The target was a pyridoxamine 5'-phosphate oxidase N-terminal domain-containing protein. Its site spanned strands, helices and loops, and combined aromatic and aliphatic side chains with a run of basic residues and an acidic loop.

Target sequence: MASSLNDAGRALVDGPNFATIATINPDGSPQTSVVWVARDGADLLFSTVVGRKKDRNLRRDPRVSVSIFDIAQPYSYIEVRGEVTLTEEGGRELINSLSQKYTGADYTADGPEDVRVVVRLTPQRVVGTAA

Starting design, a 70-residue minibinder: GLSEKEKKELLDILMNMAKQNYENGDLPDAKYEGKSYEEIMAIFREKAKAIIAEGLTREQAIIKFMQYFQ

This is the structural model for those sequences.
């Protein structure tokens, strides 16, 4: 059982695969959503906006589980568990980088009052066939 | 490009994504504050139509539409 990504795990995160992130609702039930993912060294990065359900859940309870599988070979997968930190610095840059990765263009959909949040996951546990 | 039938099917897929994200509370709340469900869906319908008009593949269009929920 690993506490960090290896080469195979990093390739899953860096590739064109989607992540499913699980957050904890106020009643303790799970909420999952399919999201874009990037990597910064050992860390996984996700983007959200202040006030969304994911943002509210994570500010209350930072525990997450993130599942990523290879879209071309779905039995190659990881689950990454840990606690996130949330920062606004770099939020615009992150969503642009993610948009470039997944759509090939900079991100233009936010309004002037939307505040981007960097959700940073430093892995505590990594499991799966690519761990 | 996509046929007219395929464009209609894609529009339905994209609008279902918007509906599900609205119901899940994952839309950017600040710019939609005070708007009705119908007004918000009308905004996303126009965004979906614009993406479909770009001549993307079905997969590319879905991936691009996901931007609004990131």
């Amino acid at each position: 059982m690993a506490s960090s990504l290896n080469d195979a795990g990093r390739a899953l995160v860096d590739g064109p695969n989607f992540a499913t992130i699980a957050t904890i609702n106020p009643d303790g039930s799970p909420q999952t959503s399919v999201v874009w993912v990037a990597r910064d060294g050992a860390d996984l990065l996700f983007s959200t906006v202040v006030g969304r359900k994911k943002d509210r859940n994570l500010r209350r309870d930072p525990r997450v589980s993130v599942s990523i599988f290879d879209i071309a070979q779905p039995y190659s997968y990881i689950e990454v568990r840990g606690e996130v930190t949330l920062t606004e610095e770099g939020g615009r840059e992150l969503i642009n980088s993610l948009s470039q990765k997944y759509t090939g263009a900079d991100y233009t959909a936010d309004g002037p009052e939307d505040v981007r949040v960097v959700v940073r996951l430093t892995p505590q546990r990594v499991v799966g066939t690519a761990a | 490009g996509l046929s007219e039938k395929e464009k209609k099917e894609l529009l339905d897929i994209l609008m279902n994504m918007a509906k599900q994200n609205y119901e899940n509370g994952d839309l950017p709340d600040a710019k939609y504050e005070g708007k009705s469900y119908e007004e918000i869906m009308a905004i996303f319908r126009e965004k979906a139509k614009a993406i479909i008009a770009e001549g993307l593949t079905r997969e590319q269009a879905i991936i691009k539409f996901m931007q609004y929920f990131q």

All structures and effects on binding were a model's predictions, presumably reasonable but never measured. Each mutant was made from the running best, initially the starting design, and compared with it. Residues belong to the binder unless assigned to the target.

Swapping Asn24 to Gln and Gln70 to Tyr was predicted to strongly disfavor complex formation. Asn24 had only grazed the target, whereas the terminal Gln70 had rested against target Val35 and Trp36 and hydrogen-bonded to the latter's backbone. The mutant could not be placed reliably, so its contacts offered no explanation.

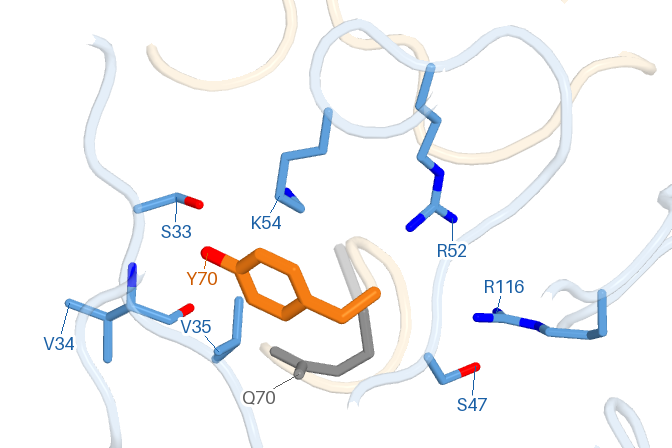
Gln70 to Tyr, overlaid on the earlier pose, with the old side chain gray, the new one orange and target residues, including Val35, Arg52 and Arg116, blue. Here and below, any dashes link polar atoms that lie close in one sampled model; the text follows the consensus of the predictions, so the two can differ.

With Pro28 to Asp and Gln70 to Tyr in place, the binder was expected to bind far worse. Pro28, in the binder's central loop, had lain against target Arg52. Again no dependable pose emerged. The shared tyrosine, perhaps too bulky for the terminal site, was the natural suspect, although it was not isolated.

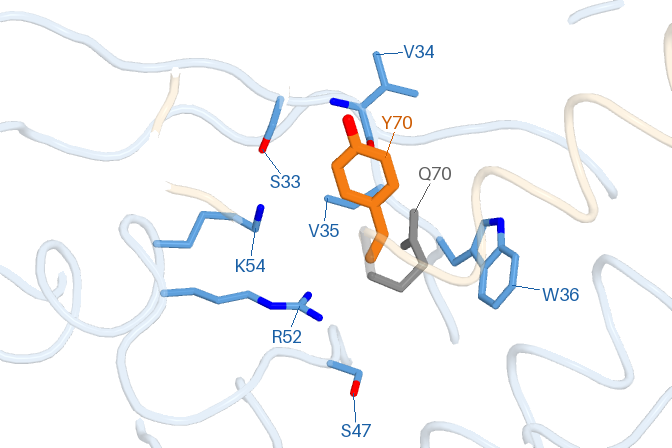
Gln70 to Tyr, overlaid on the earlier pose, near target Val35, Trp36 and Arg52.

Leu27 to Trp with Lys64 to Tyr left predicted binding about the same. Loop position 27 made no lasting target contact with either side chain. In the third helix, tyrosine leaned on target Thr103 as lysine had, so the added rings apparently found nothing new to grip.

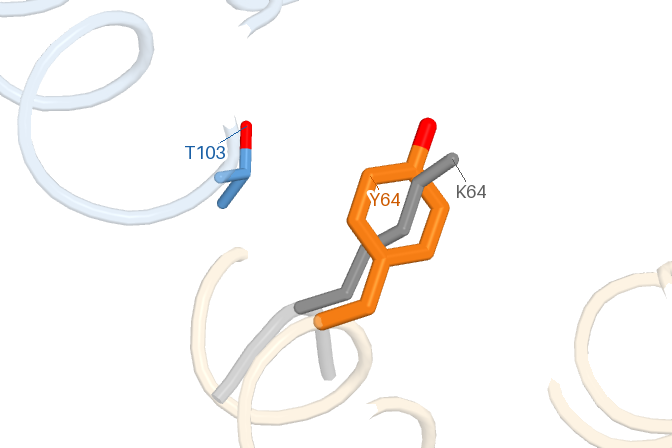
Lys64 to Tyr beside target Thr103.

With Asp29 to Lys and Lys31 to Asn, the modelled binder held the target less firmly. Position 29 lost its faint contact with target Arg52. Lys31 had formed a salt bridge with target Asp114 and a hydrogen bond to the target Ala109 backbone; asparagine instead hydrogen-bonded to target Asp114 and the Gly111 backbone. Losing the charge pair may have mattered, but either swap could have been responsible.

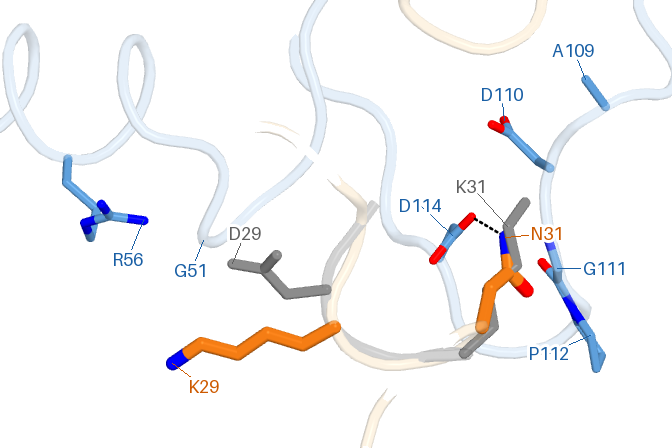
Lys31 to Asn and Asp29 to Lys near target Gly51, Ala109, Gly111 and Asp114.

According to the model, Asp26 to Glu with Ile63 to Thr likely enhanced binding. Glu26 kept aspartate's hydrogen bond to target Gln31 and salt bridge with target Lys54. It added packing against target Lys53 and Lys54, hydrogen bonds to their backbones, and a bond from its own backbone to target Arg52. Thr63, like isoleucine, touched target Phe18 and Tyr102 from the third helix. Glutamate's longer reach was a plausible but unisolated cause. Both swaps entered the running best.

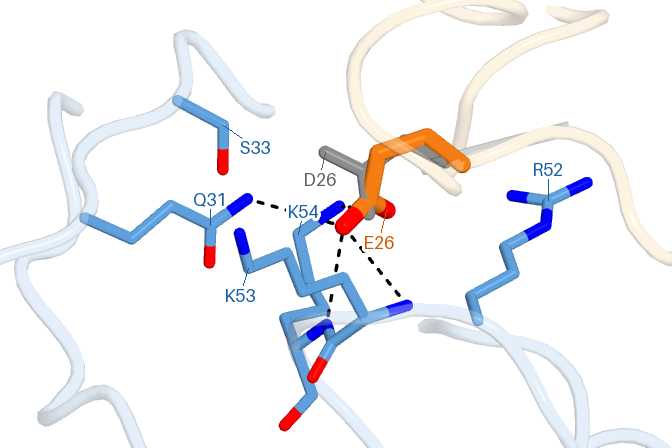
Asp26 to Glu among target Gln31, Arg52, Lys53 and Lys54.

Computed binding under Lys31 to Trp and Gln67 to Leu was severely impaired. Tryptophan lay against target Gly111 and Pro112, giving up lysine's salt bridges with target Asp110 and Asp114. In the third helix, Leu67 kept glutamine's packing on target Trp36 but not on Tyr107. Hydrophobic contact seemed a poor substitute for polar partners along the acidic loop.

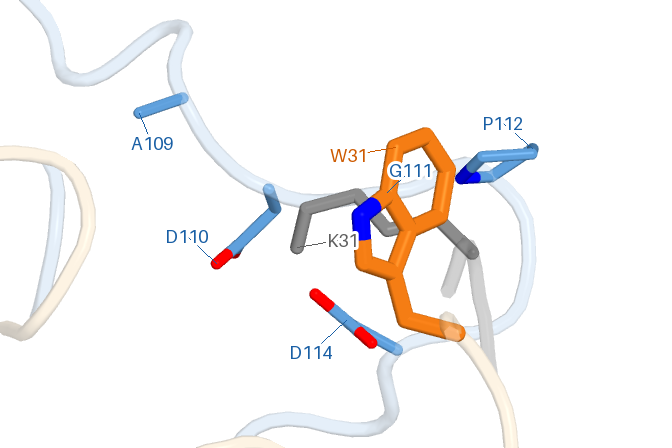
Lys31 to Trp beside target Asp110, Gly111, Pro112 and Asp114.

Relative to the running best, Pro28 to His with Lys31 to Gln was predicted to favor complex formation. His28 retained proline's contact with target Gly51 but not Arg52. Gln31 traded the salt bridges for hydrogen bonds to target Asp114 and the Ala109 backbone, and fitted against target Gly111 and Asp114. The acidic loop therefore seemed not to require a positive partner here. Both swaps were carried forward.

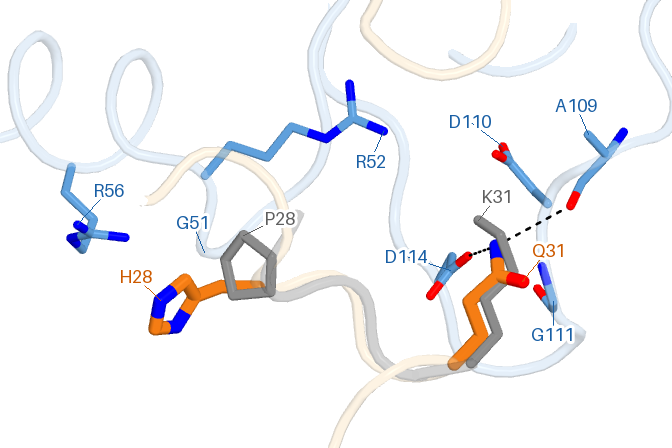
Lys31 to Gln and Pro28 to His near target Gly51, Arg52, Ala109 and Asp114.

A mutant carrying His28 to Pro and Asp29 to Val was expected to bind far worse. Proline only brushed the target, and valine took over the contact with target Gly51. Removing Asp29 ended an unfavorable approach to target Asp114, but also a salt bridge with target Arg52 and packing on target Val49. Contacts lost at Glu26, Ala30 and Thr63 suggested a wider disturbance.

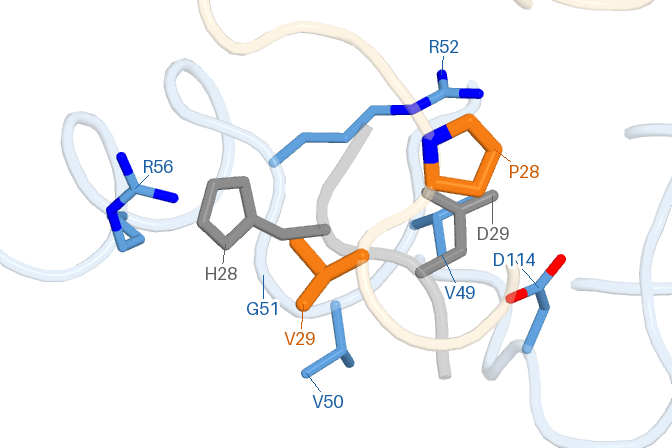
Asp29 to Val and His28 to Pro near target Val49, Gly51, Arg52 and Asp114.

Asp29 to Pro, on its own, improved predicted binding. Proline settled against target Gly51, while His28 shifted onto target Val49 and hydrogen-bonded to target Arg52, Tyr107, Asp110 and Arg116. Valine had also removed the negative charge and reached Gly51, so the benefit may have come from proline's restraint of the loop backbone. This mutant became the running best.

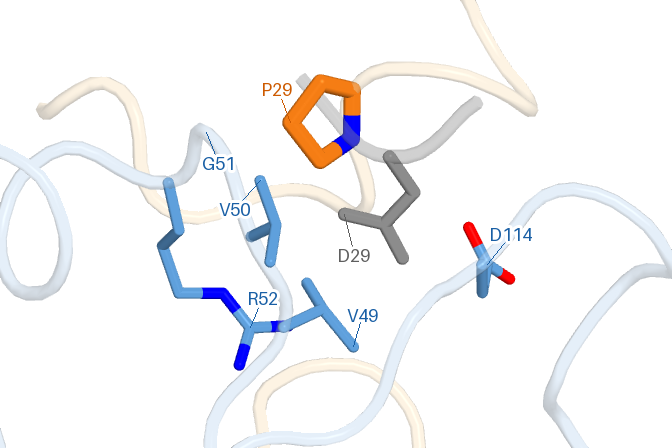
Asp29 to Pro near target Val49, Gly51, Arg52 and Asp114.

With Glu26 to Arg and Met66 to Glu, the modelled binder held the target much less firmly. Arginine put a positive charge beside target Lys54, where there had been a salt bridge. Met66, in the third helix, had nestled against target Phe18, Val34 and Trp36, a hydrophobic patch that glutamate failed to engage. Either mismatch could have been costly.

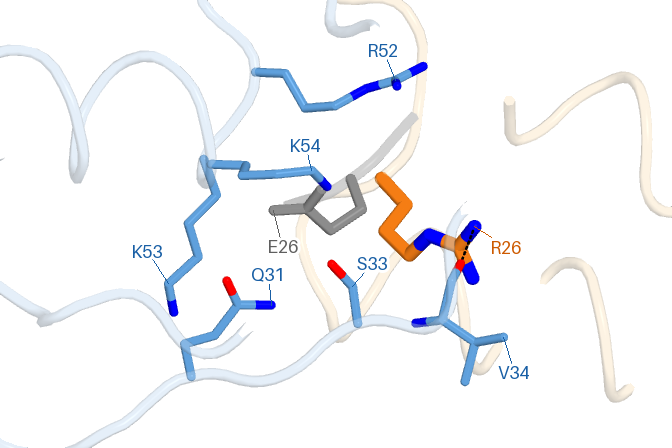
Glu26 to Arg among target Gln31, Val34, Arg52 and Lys54.

By the model's account, His28 to Ser with Gln31 to Trp greatly diminished binding. The small serine still reached target Val49 and Arg52 but lacked histidine's other hydrogen bonds. Tryptophan scarcely met target Ala109 and forfeited glutamine's bonds to the acidic loop. This mutant could not separate the two losses.

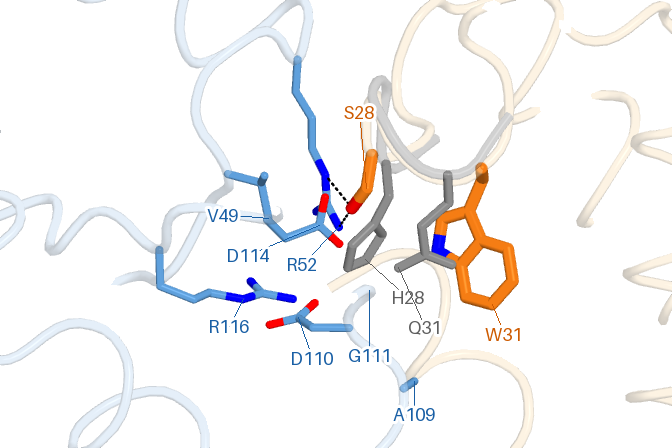
His28 to Ser and Gln31 to Trp near target Val49, Arg52, Ala109 and Asp114.

Predicted binding under Glu26 to Trp and Thr63 to Met was heavily impaired. Tryptophan rested on target Ser33, without the salt bridge to target Lys54 or the hydrogen bond to target Gln31. Met63 only skimmed target Phe18 and Tyr102, where threonine had packed. Met66 and Gln67 also lost contacts with aromatic residues, suggesting that both loop and helix had loosened.

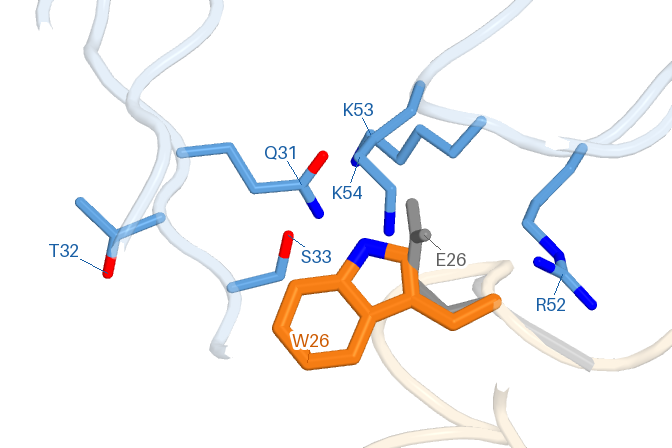
Glu26 to Trp among target Gln31, Ser33, Arg52 and Lys54.

Relative to the running best, His28 to Pro with Ala30 to Lys left computed complex formation essentially unaffected. Proline kept the contact with target Val49, and lysine lay against target Glu113 as alanine had. Histidine's hydrogen bonds vanished at no evident net cost, which the contacts did not explain. Neither swap was retained.

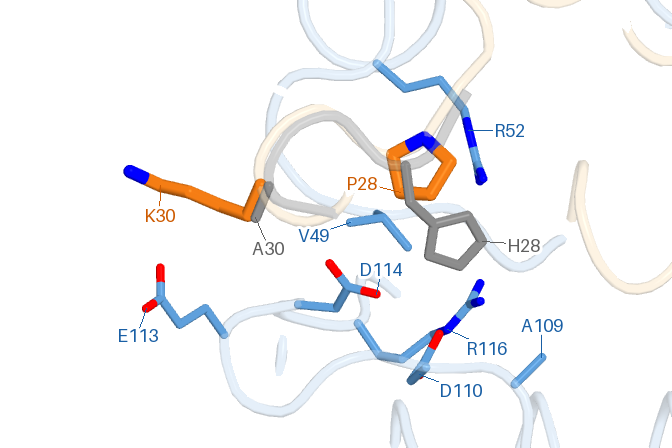
His28 to Pro and Ala30 to Lys near target Val49, Arg52, Glu113 and Asp114.

With only Gln70 to Val in place, the binder was expected to bind far worse. Its backbone still bonded to target Arg52 and Arg116, and valine touched target Trp36 and Tyr107. However, the hydrogen bond to the target Trp36 backbone and the packing on target Val35 were gone, and Glu26 lost contacts too. A short, branched, nonpolar side chain apparently could not replace glutamine's reach and amide.

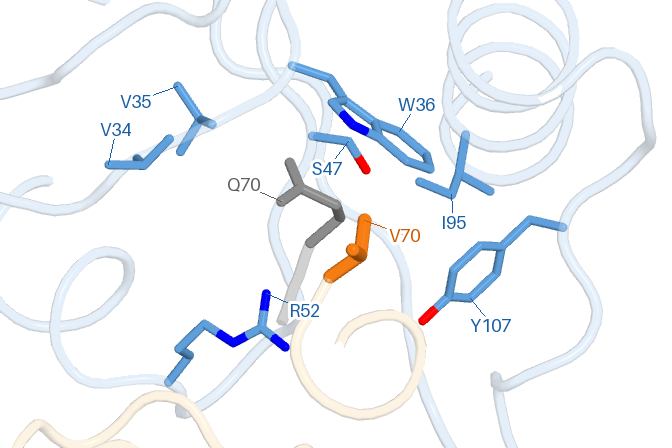
Gln70 to Val among target Val35, Trp36, Arg52 and Tyr107.

His28 to Pro with Arg58 to Ala made little difference to predicted binding, and the running best stood. Position 58, in the third helix, had no persistent target contact before or after. Proline made only glancing contacts, again suggesting that histidine's hydrogen bonds were dispensable, at least alongside Pro29.

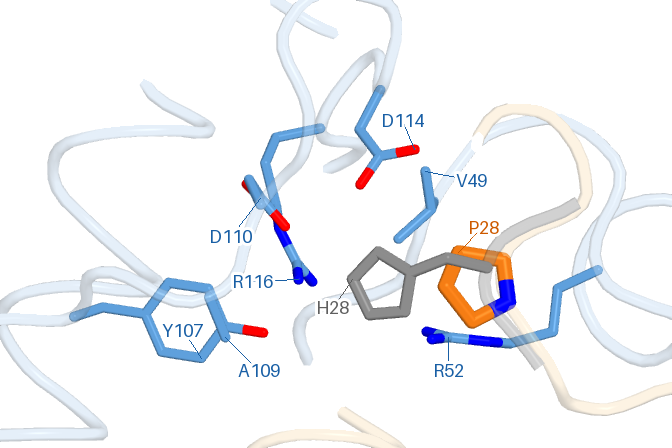
His28 to Pro near target Val49, Arg52, Tyr107 and Asp114.

With Glu26 to Gln, the modelled binder held the target far less firmly. Glutamine, similar in size but neutral, hydrogen-bonded to target Lys54 in place of the salt bridge. It also lost the bond to target Gln31 and the packing on target Arg52 and Lys54. This lone swap pointed to the negative charge as important for anchoring the loop.

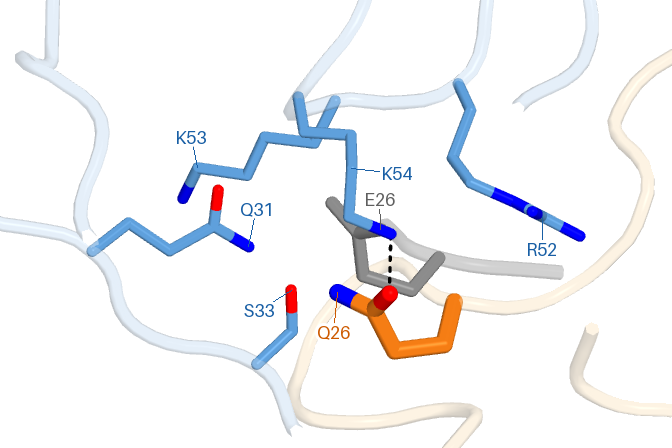
Glu26 to Gln among target Gln31, Arg52, Lys53 and Lys54.

The model indicated that Gln31 to Trp alone sharply diminished binding. Hydrogen bonds to target Asp114 and the Ala109 backbone gave way to a marginal touch on Ala109, and Gln67 lost its packing there. The large ring seemed ill suited to this polar loop, and could by itself have accounted for the earlier result with Ser28.

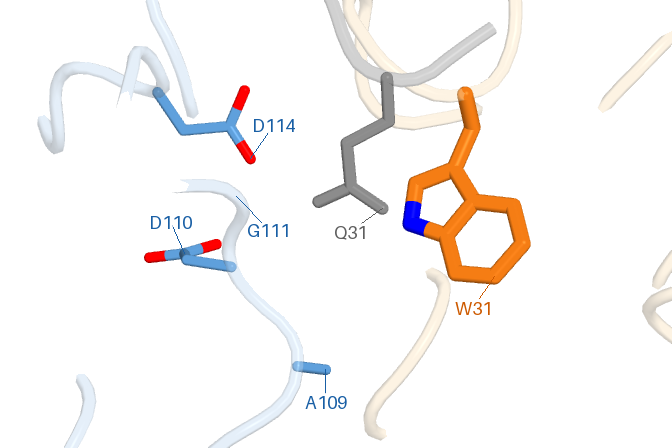
Gln31 to Trp beside target Ala109, Asp110, Gly111 and Asp114.

The best design overall carried Asp26 to Glu, Pro28 to His, Asp29 to Pro, Lys31 to Gln and Ile63 to Thr. It was predicted to bind far better than the starting design, with a confidently modelled interface.

Final sequence: GLSEKEKKELLDILMNMAKQNYENGELHPAQYEGKSYEEIMAIFREKAKAIIAEGLTREQAITKFMQYFQ

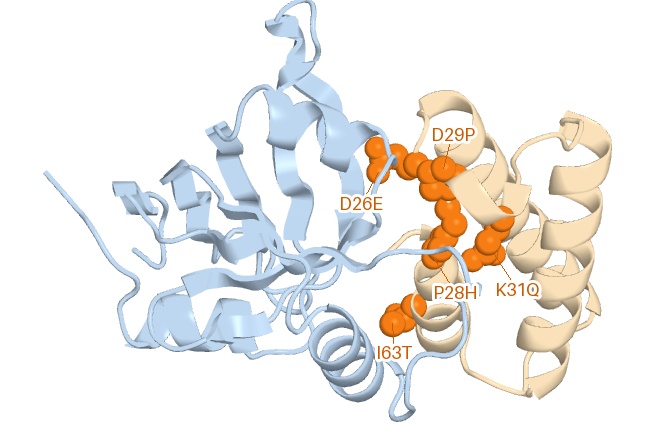
The final complex, with the target pale blue, the binder pale orange and side chains differing from the start as orange spheres.

The predictions favored a binder that engaged this target through its central loop, third helix and terminal residue. Single swaps gave the firmest evidence, supporting an acidic Glu26 against target Lys54, a rigid Pro29 against target Gly51, a slender polar Gln31 at target Ala109 and Asp114, and a Gln70 able to hydrogen-bond to the target Trp36 backbone. Paired swaps suggested, less firmly, keeping hydrophobic Met66, compact Thr63 and polar Gln67 against the target's aromatic residues. Positions 27, 30, 58 and 64 tolerated the changes tried, and position 28 accepted histidine or proline beside Pro29. The predictions disfavored losing the negative charge at 26, tryptophan at 31 and valine at 70, and probably also tyrosine at 70 and glutamate at 66.